# Designing a minibinder against a DUF1902 protein

The target is a DUF1902 domain-containing protein from Sphaerotilaceae, possibly one domain of a longer chain. Its site consists of several β-strands and the loops around them.

Target sequence: MHFVYVKVPQRRHATPDLEDLHNALQLALDQAQAGGILGWGTSLPAAEAAAGAPGSFHRIDIELQAPEAGLQVLREALSRLGAPAGTELHYTQDGTAWQQSLSVQGWSAPMPGSGTHRPPDR

Starting 89-residue minibinder: GYSEEAKKLVIEIAEKAIEKQTGKKVKISLDFIEDDEDFEEFLSNVSKFFKEGGRKSYLFPDGDPDFNPKPDYKDPELEKEFLEVVKNL

The predicted pose of the binder on its target:
């Protein structure tokens, strides 16, 4: 089981309906037997953040069965479901934290990320 | 429109909720609130946080990879404070 998370920008009117996004994303994960959504919430920028820090994001926490196949399911599903440009995918692979960003050209190459950790069980 | 004082009051409530939930004092930027629609979305998210709690609607300080909000957070006194602010917007 591998913990990953998605950050969806909330600064534009074109942000998709979050309930529809959650349901469709969970359906895609179920159909591929790739994992499931653990939870979600609002990610708020800290006042001490550097100038130009991103605005608020909607964060979706996900547990994957297999990291490589599951990440590909997420990339394809988020793109197909119309996730806005600036959507980020965060994961850890072989002990290294990575992130990727979605644009109109598709997903960026992986770049250094801040790390991931599994939220506590309910 | 909404006053800057109203925006600050809701931000302070979010900061209190995070501190009570985590034990960490945080300060949240106002810069993500650029217009009335941003503020209304923020109000909706804070409302969902108090109503649902836990994993399905919680508040994070961005950039903290170790942040783990309590999934069963309940604070009816702080929720009442939030609702009173919303009532007077």
């Amino acid at each position: 089981m591998h913990f990953v998370y998605v950050k969806v920008p909330q600064r534009r009117h074109a942000t998709p309906d979050l309930e529809d996004l959650h349901n469709a994303l969970q359906l895609a994960l179920d159909q591929a037997q790739a994992g499931g959504i653990l939870g979600w919430g609002t990610s708020l920028p800290a006042a001490e953040a550097a100038a130009g820090a991103p605005g608020s994001f909607h964060r979706i926490d996900i547990e994957l069965q297999a990291p490589e196949a599951g990440l590909q399911v997420l990339r394809e599903a988020l793109s197909r479901l119309g996730a806005p440009a600036g959507t980020e995918l965060h994961y850890t692979q072989d002990g290294t934290a990575w992130q990727q960003s979605l644009s109109v050209q598709g997903w960026s190459a992986p770049m250094p990320g801040s790390g991931t950790h599994r939220p506590p069980d309910r | 429109g909404y006053s800057e004082e109203a925006k600050k009051l809701v931000i302070e409530i979010a900061e209190k909720a995070i501190e009570k939930q985590t034990g960490k004092k945080v300060k949240i930027s106002l810069d993500f609130i650029e217009d009335d629609e941003d503020f209304e979305e923020f109000l909706s998210n804070v409302s969902k946080f108090f109503k649902e709690g836990g994993r399905k609607s919680y508040l994070f300080p961005d950039g903290d990879p170790d942040f783990n909000p309590k999934p069963d957070y309940k604070d009816p006194e702080l929720e009442k404070e939030f609702l009173e602010v919303v009532k007077n917007l």

All structures and binding effects here are computed, and none is measured. Each candidate adds mutations to the current lead, the best binder so far. That is initially the starting design, which has no reliably predicted position on the target.

## The binder's strand and surrounding loops

Is the Y58G variant predicted to bind more strongly than the current lead? No, about equally. Removing this aromatic side chain from the binder's strand leaves the complex just as uncertain.

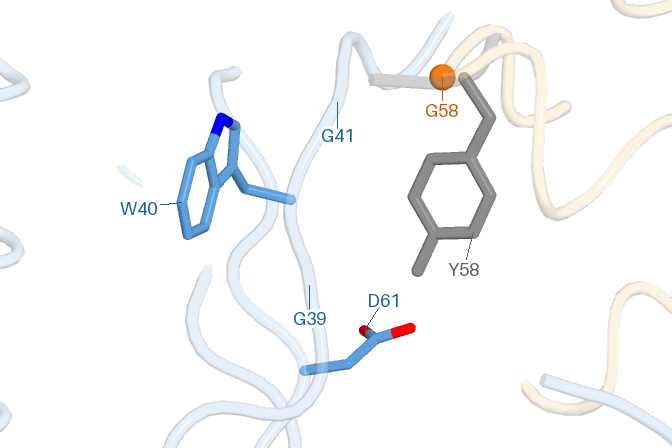
Y58G with target G39, W40, G41 and D61; close-ups show the old side chain gray, the new one orange and target residues blue. The close-ups each come from a single predicted structure, whose polar contacts are dashed; the text follows the consensus of the predictions, so the two can differ.

Keep, cut or indifferent on E37Q/N45G/P71K? Cut; predicted binding worsens. The second helix loses a charge and gains a flexible glycine, while a loop gains a lysine. No dependable contacts explain the decline.

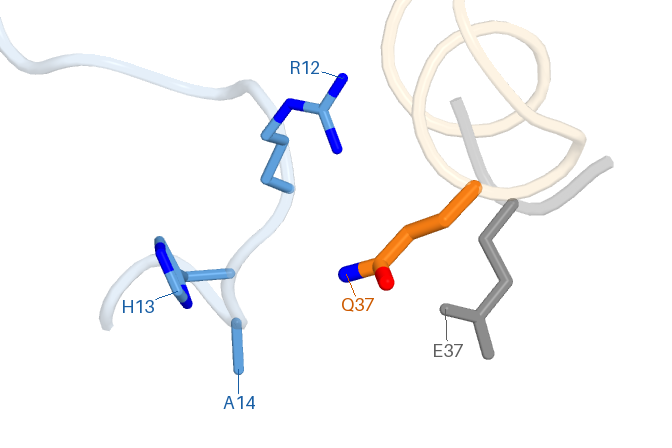
E37Q with target R12, H13 and A14.

Does D62T favour or disfavour binding? It disfavours binding in the model. The loop after the strand loses a negative charge, but neither version docks convincingly.

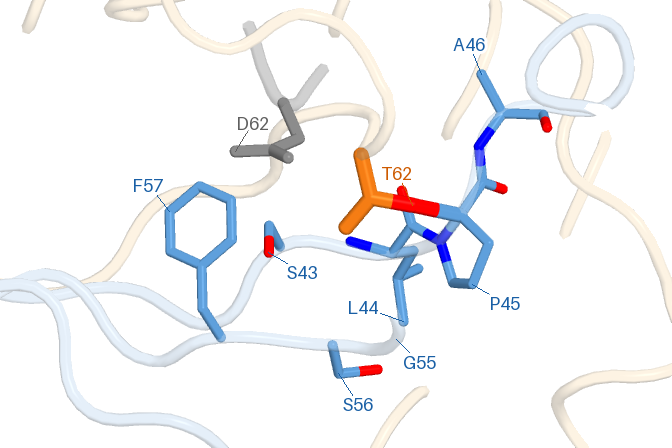
D62T with target S43 to A46 and G55 to F57.

Should S29E/F32R/D66I go into affinity maturation? No; it seems to undermine predicted binding. Two loop positions gain charges and a third turns hydrophobic, with no trustworthy interface to show which matters.

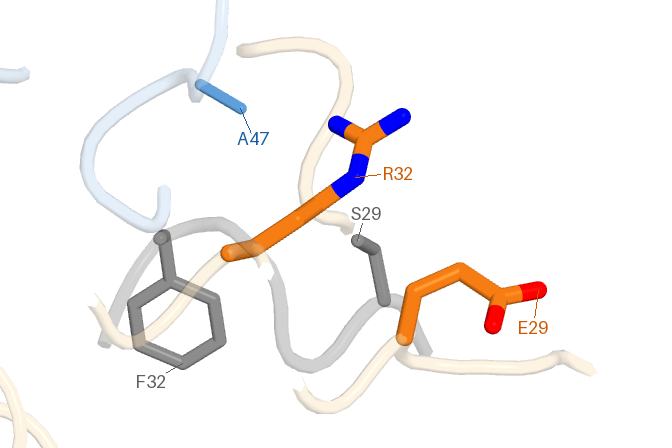
F32R and S29E with target A47, the old binder laid onto the new pose.

Is K56M expected to be a stronger binder? No, weaker. Methionine keeps a long side chain just before the strand but drops the charge. The docking remains too uncertain to give a reason.

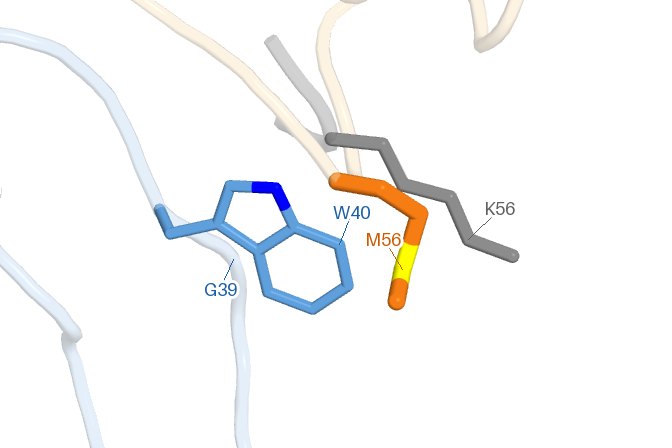
K56M with target G39 and W40.

## The second helix and the strand pairing

What is the call on N45S/D66G/P71M? Indifferent; predicted binding is about flat. Contacts do emerge: binder S45 hydrogen-bonds to target T42, G66 grazes target R59 and T116 to P119, and M71 rests against target R122. They bring no clear benefit, so the starting design remains the current lead.

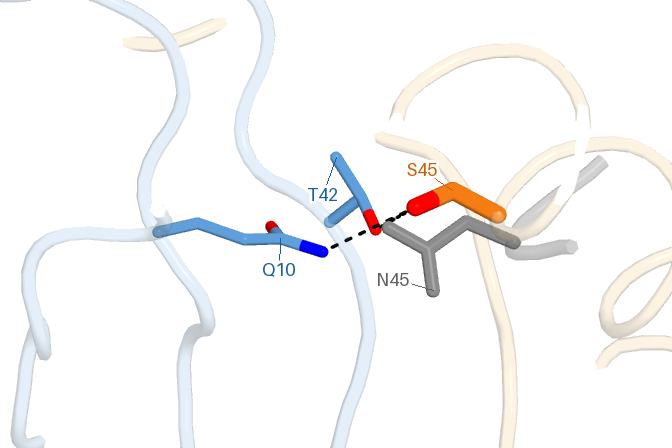
N45S with target Q10 and T42.

How does S29V/G53D/N68T/P69L bear on binding? It disfavours binding in the prediction. These loop mutations include replacing a glycine and a proline, which could alter backbone shape, but no reliable complex supports that explanation.

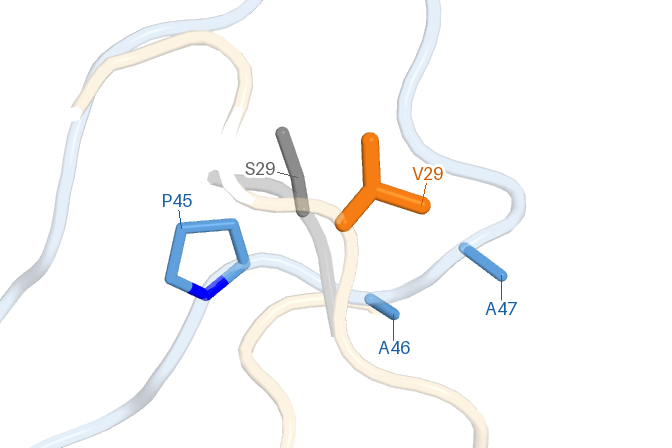
S29V with target P45, A46 and A47.

Should K27E/L59D/P65T/P71D advance? No; modelled binding weakens. The candidate adds three acidic groups, one in the strand, and removes two prolines. Its placement stays unresolved, and so does the cause.

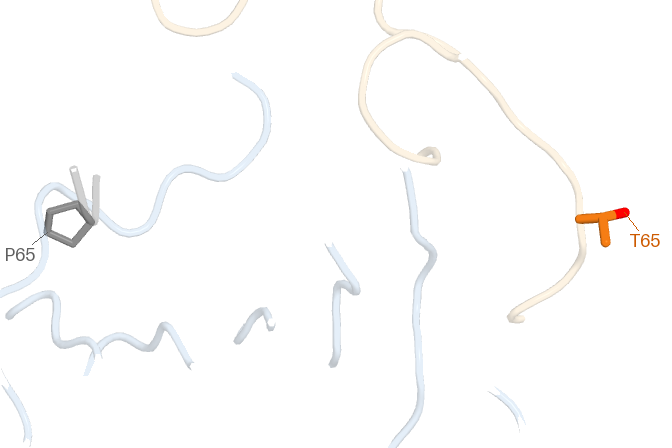
P65T, the old binder laid onto the new pose, with no target residue close enough to draw.

Is L30A/E41L/F60Y predicted to bind more strongly? Yes, far more strongly, and it becomes the current lead. A defined interface now appears. Binder Y60 pairs its strand backbone with target T42 and L44, lies against target R59 and hydrogen-bonds to target D61. On the helix, binder L41 leans on target Q10, while loop residue A30 makes no lasting contact. Tyrosine's hydroxyl plausibly suits the target's aspartate, but the three mutations share the credit.

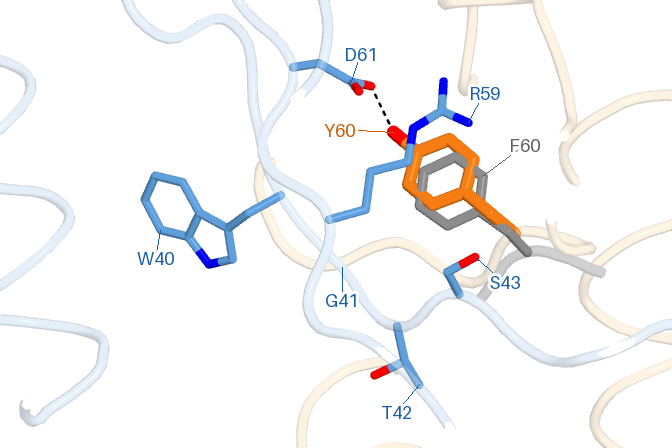
F60Y with target W40 to S43, R59 and D61.

Keep or cut F32L/E37L/F42H/F67G? Cut; predicted binding worsens sharply, and the defined docking is lost. In the current lead, binder F32 covers target L44, P45, G55 and S56, while helix residue F42 also meets target L44. Binder F67 sits against target F3, L38 and D61, and E37 only brushes target R12. Losing three phenylalanines probably strips away much of the hydrophobic contact.

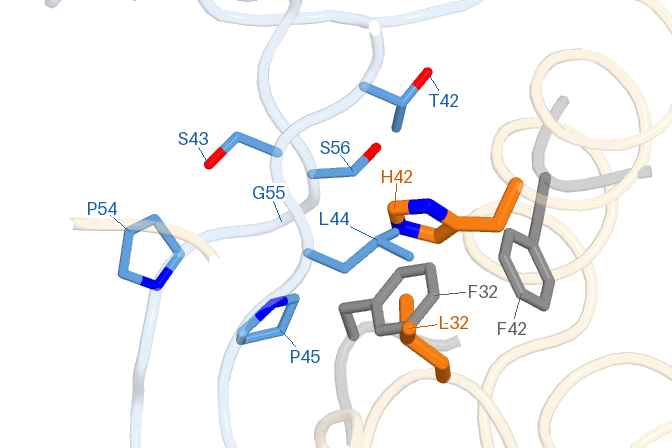
F32L and F42H with target T42 to P45 and P54 to S56, the variant laid onto the earlier design's pose.

## The strand's end and the loop beyond

Does P61L favour or disfavour binding? It favours binding in the model and is carried forward. The binder's proline only skims target S43 and L44, whereas leucine settles against target A46. Binder Y60 and D66 gain contacts with target G41 and H117 respectively, though binder G63 loses a backbone hydrogen bond to target S114. Leucine probably helps by offering more nonpolar surface and suiting a strand better than proline.

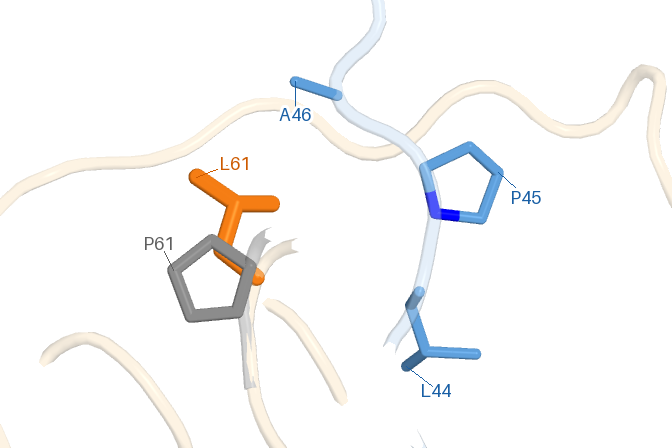
P61L with target L44, P45 and A46.

Should G63D go into affinity maturation? Optional; predicted binding seems unaffected, and the current lead stays. The binder's glycine hardly reaches target S114. Aspartate gains a backbone hydrogen bond there and a salt bridge with target K7, while binder D62 engages target L44 and P45. However, the new charge lies near target E88, and repulsion may cancel these gains.

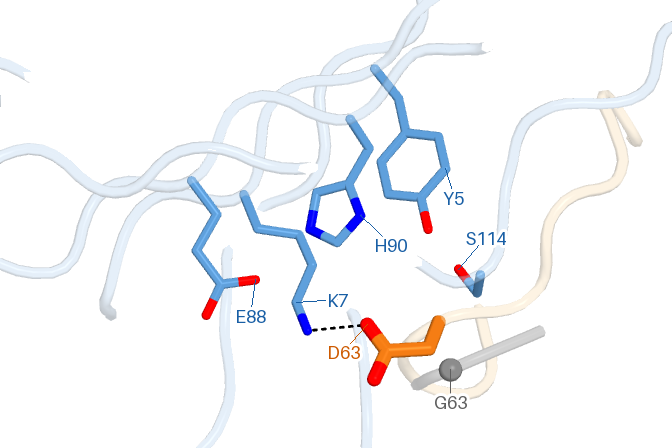
G63D with target Y5, K7, E88, H90 and S114.

Is N45H/K56V/L59Q/F67M expected to be a stronger binder? No, much weaker, with no reliable docking. In the current lead, binder N45 hydrogen-bonds to target Q10 and T42, and K56 lies along target W40 with a backbone hydrogen bond. Binder F67 contacts target D61 and P119, while L59 just grazes target T42. Several supports change together, so none can be singled out.

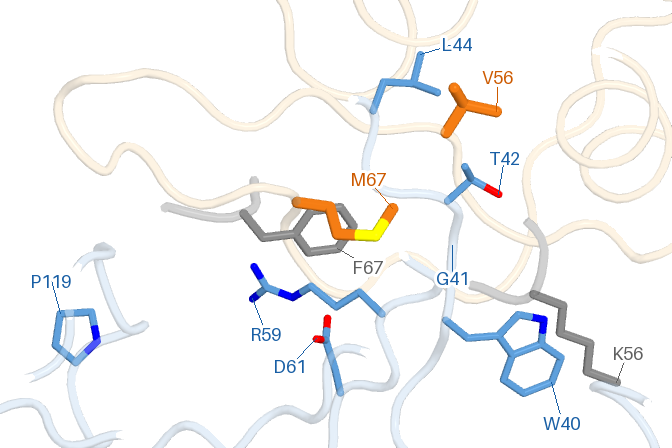
F67M and K56V with target W40, G41, T42, L44, R59, D61 and P119.

## The hydrophobic patch and the interface edges

What is the call on F42V? Cut; predicted binding worsens greatly. Valine still touches target L44 from the helix, but the binder shifts. Its F32 loses target L44 and S56, and new contacts, including a salt bridge from binder D38 to target R12, do not compensate. Phenylalanine's size and shape probably hold this hydrophobic cluster together.

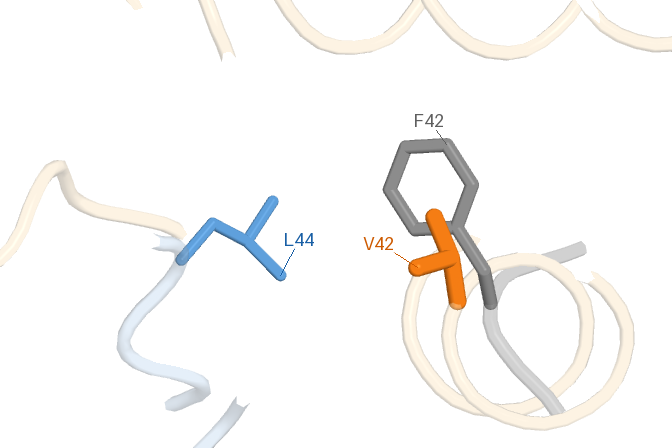
F42V with target L44.

How does F42W/K56I/F67R affect binding? It strongly disfavours binding in the prediction, and the complex becomes uncertain. The original binder residues contact target L44, W40, and D61 with P119, respectively. Tryptophan may be too bulky, and arginine may clash in charge with target R59, but neither is tested alone.

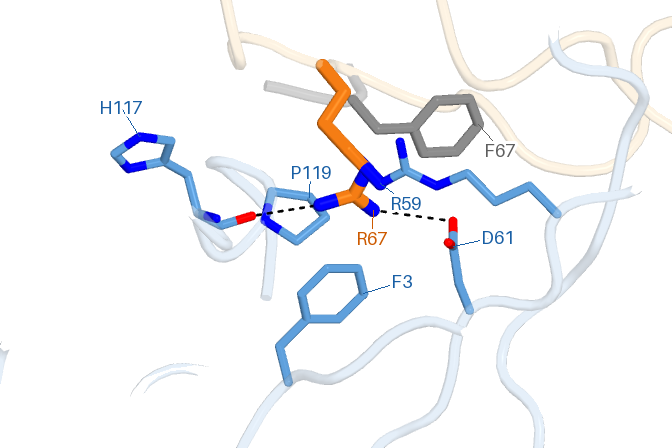
F67R with target F3, R59, D61, H117 and P119.

Should V46I/G53A/G63D/N68D advance? Yes; it seems to boost predicted binding and becomes the current lead. Binder N68 touches target P120, whereas D68 forms a salt bridge with target R122. Binder D63 again pairs with target K7, close to E88. Positions 46 and 53 make no steady target contact before or after, though they could influence the fold. Since G63D alone changes little, the R122 bridge is an attractive explanation, but it is not isolated.

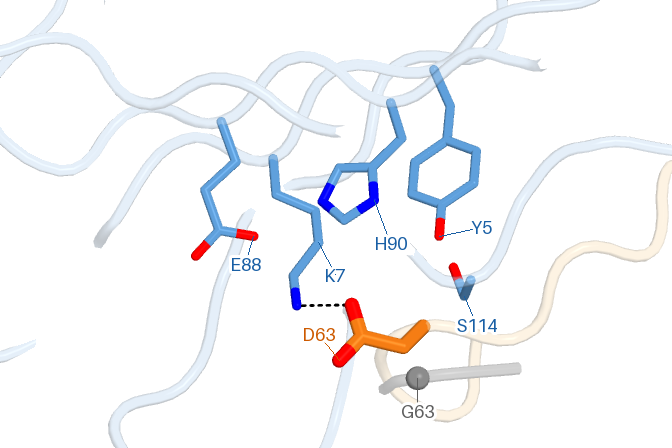
G63D with target Y5, K7, E88, H90 and S114.

Is K27E/D31M/E52Q/D66F predicted to bind more strongly? No, more weakly. Binder D66 hydrogen-bonds to target R59 and H117 and rests on P119, while phenylalanine merely skims target R59 and D61. Binder E27 keeps its backbone bond to target A47 and adds packing, Q52 gains a hydrogen bond to target W40, and position 31 stays off the interface. The lost polar contacts at 66, along with binder D62's reduced hold on target L44, may outweigh those gains.

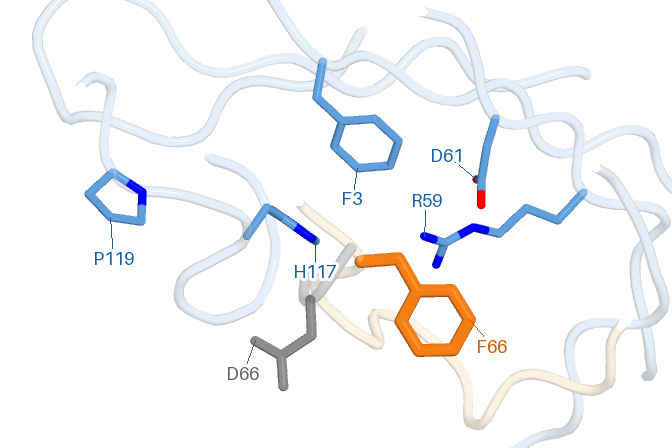
D66F with target F3, R59, D61, H117 and P119.

Keep or cut L41V/N45R/K56E/Y60F? Cut; predicted binding falls steeply. Binder F60 preserves the strand pairing but lacks the hydroxyl to bond with target D61. Binder R45 touches target Q10 and L18 without asparagine's hydrogen bond to Q10, and E56 keeps its backbone bond but stops packing against target L38 and W40. Binder V41 retains target Q10 and adds R12, while D62 loses its salt bridge to target K7. Backbone pairing apparently needs the support of suitable side chains.

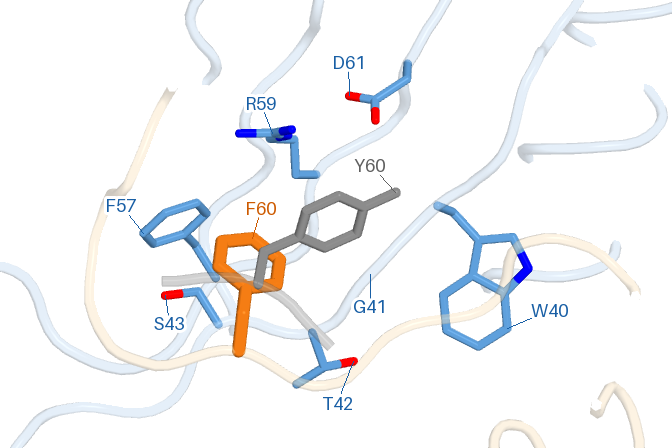
Y60F with target W40 to S43, F57, R59 and D61.

## What the target wants

The best design overall carries L30A/E41L/V46I/G53A/F60Y/P61L/G63D/N68D. It has a confidently modelled interface and is predicted to bind far better than the start.

Final sequence: GYSEEAKKLVIEIAEKAIEKQTGKKVKISADFIEDDEDFELFLSNISKFFKEAGRKSYLYLDDDPDFDPKPDYKDPELEKEFLEVVKNL

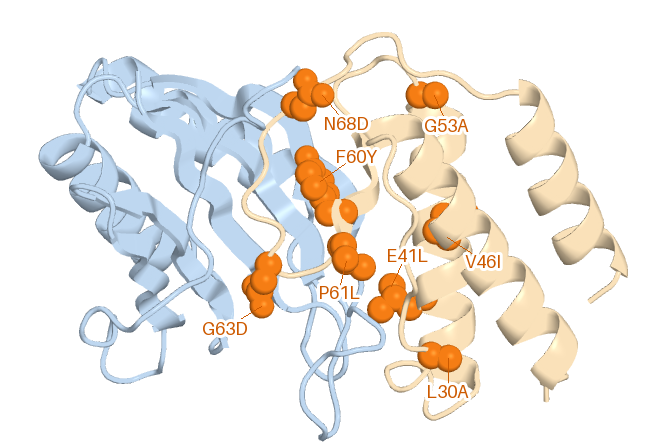
The whole final complex, with the target pale blue, the binder pale orange and side chains that differ from the start as orange spheres.

The predictions favour a binder whose backbone, from 56 to 62, pairs along target W40 to L44. Within that stretch they favour tyrosine at 60 to reach target D61, leucine at 61 against target A46, and lysine at 56 along target L38 and W40. Binder phenylalanines 32 and 42 cover target L44, while binder F67 meets target F3, L38 and R118. On the helix, binder L41 and N45 offer target Q10 packing and a hydrogen bond.

Around this core, the favoured design places acidic groups by the target's basic residues: binder E34 by R12, D38 by R11, D62 and D63 by K7, and D68 by R122. Binder D66 adds hydrogen bonds to target R59 and H117.

The clearest things to avoid are valine at 42 and proline at 61, each compared through a single mutation. Replacing the other interface aromatics or putting a hydrophobe at 66 also looks unfavourable, though only within combinations. A salt bridge placed beside a like charge, as at target E88, may bring no predicted gain.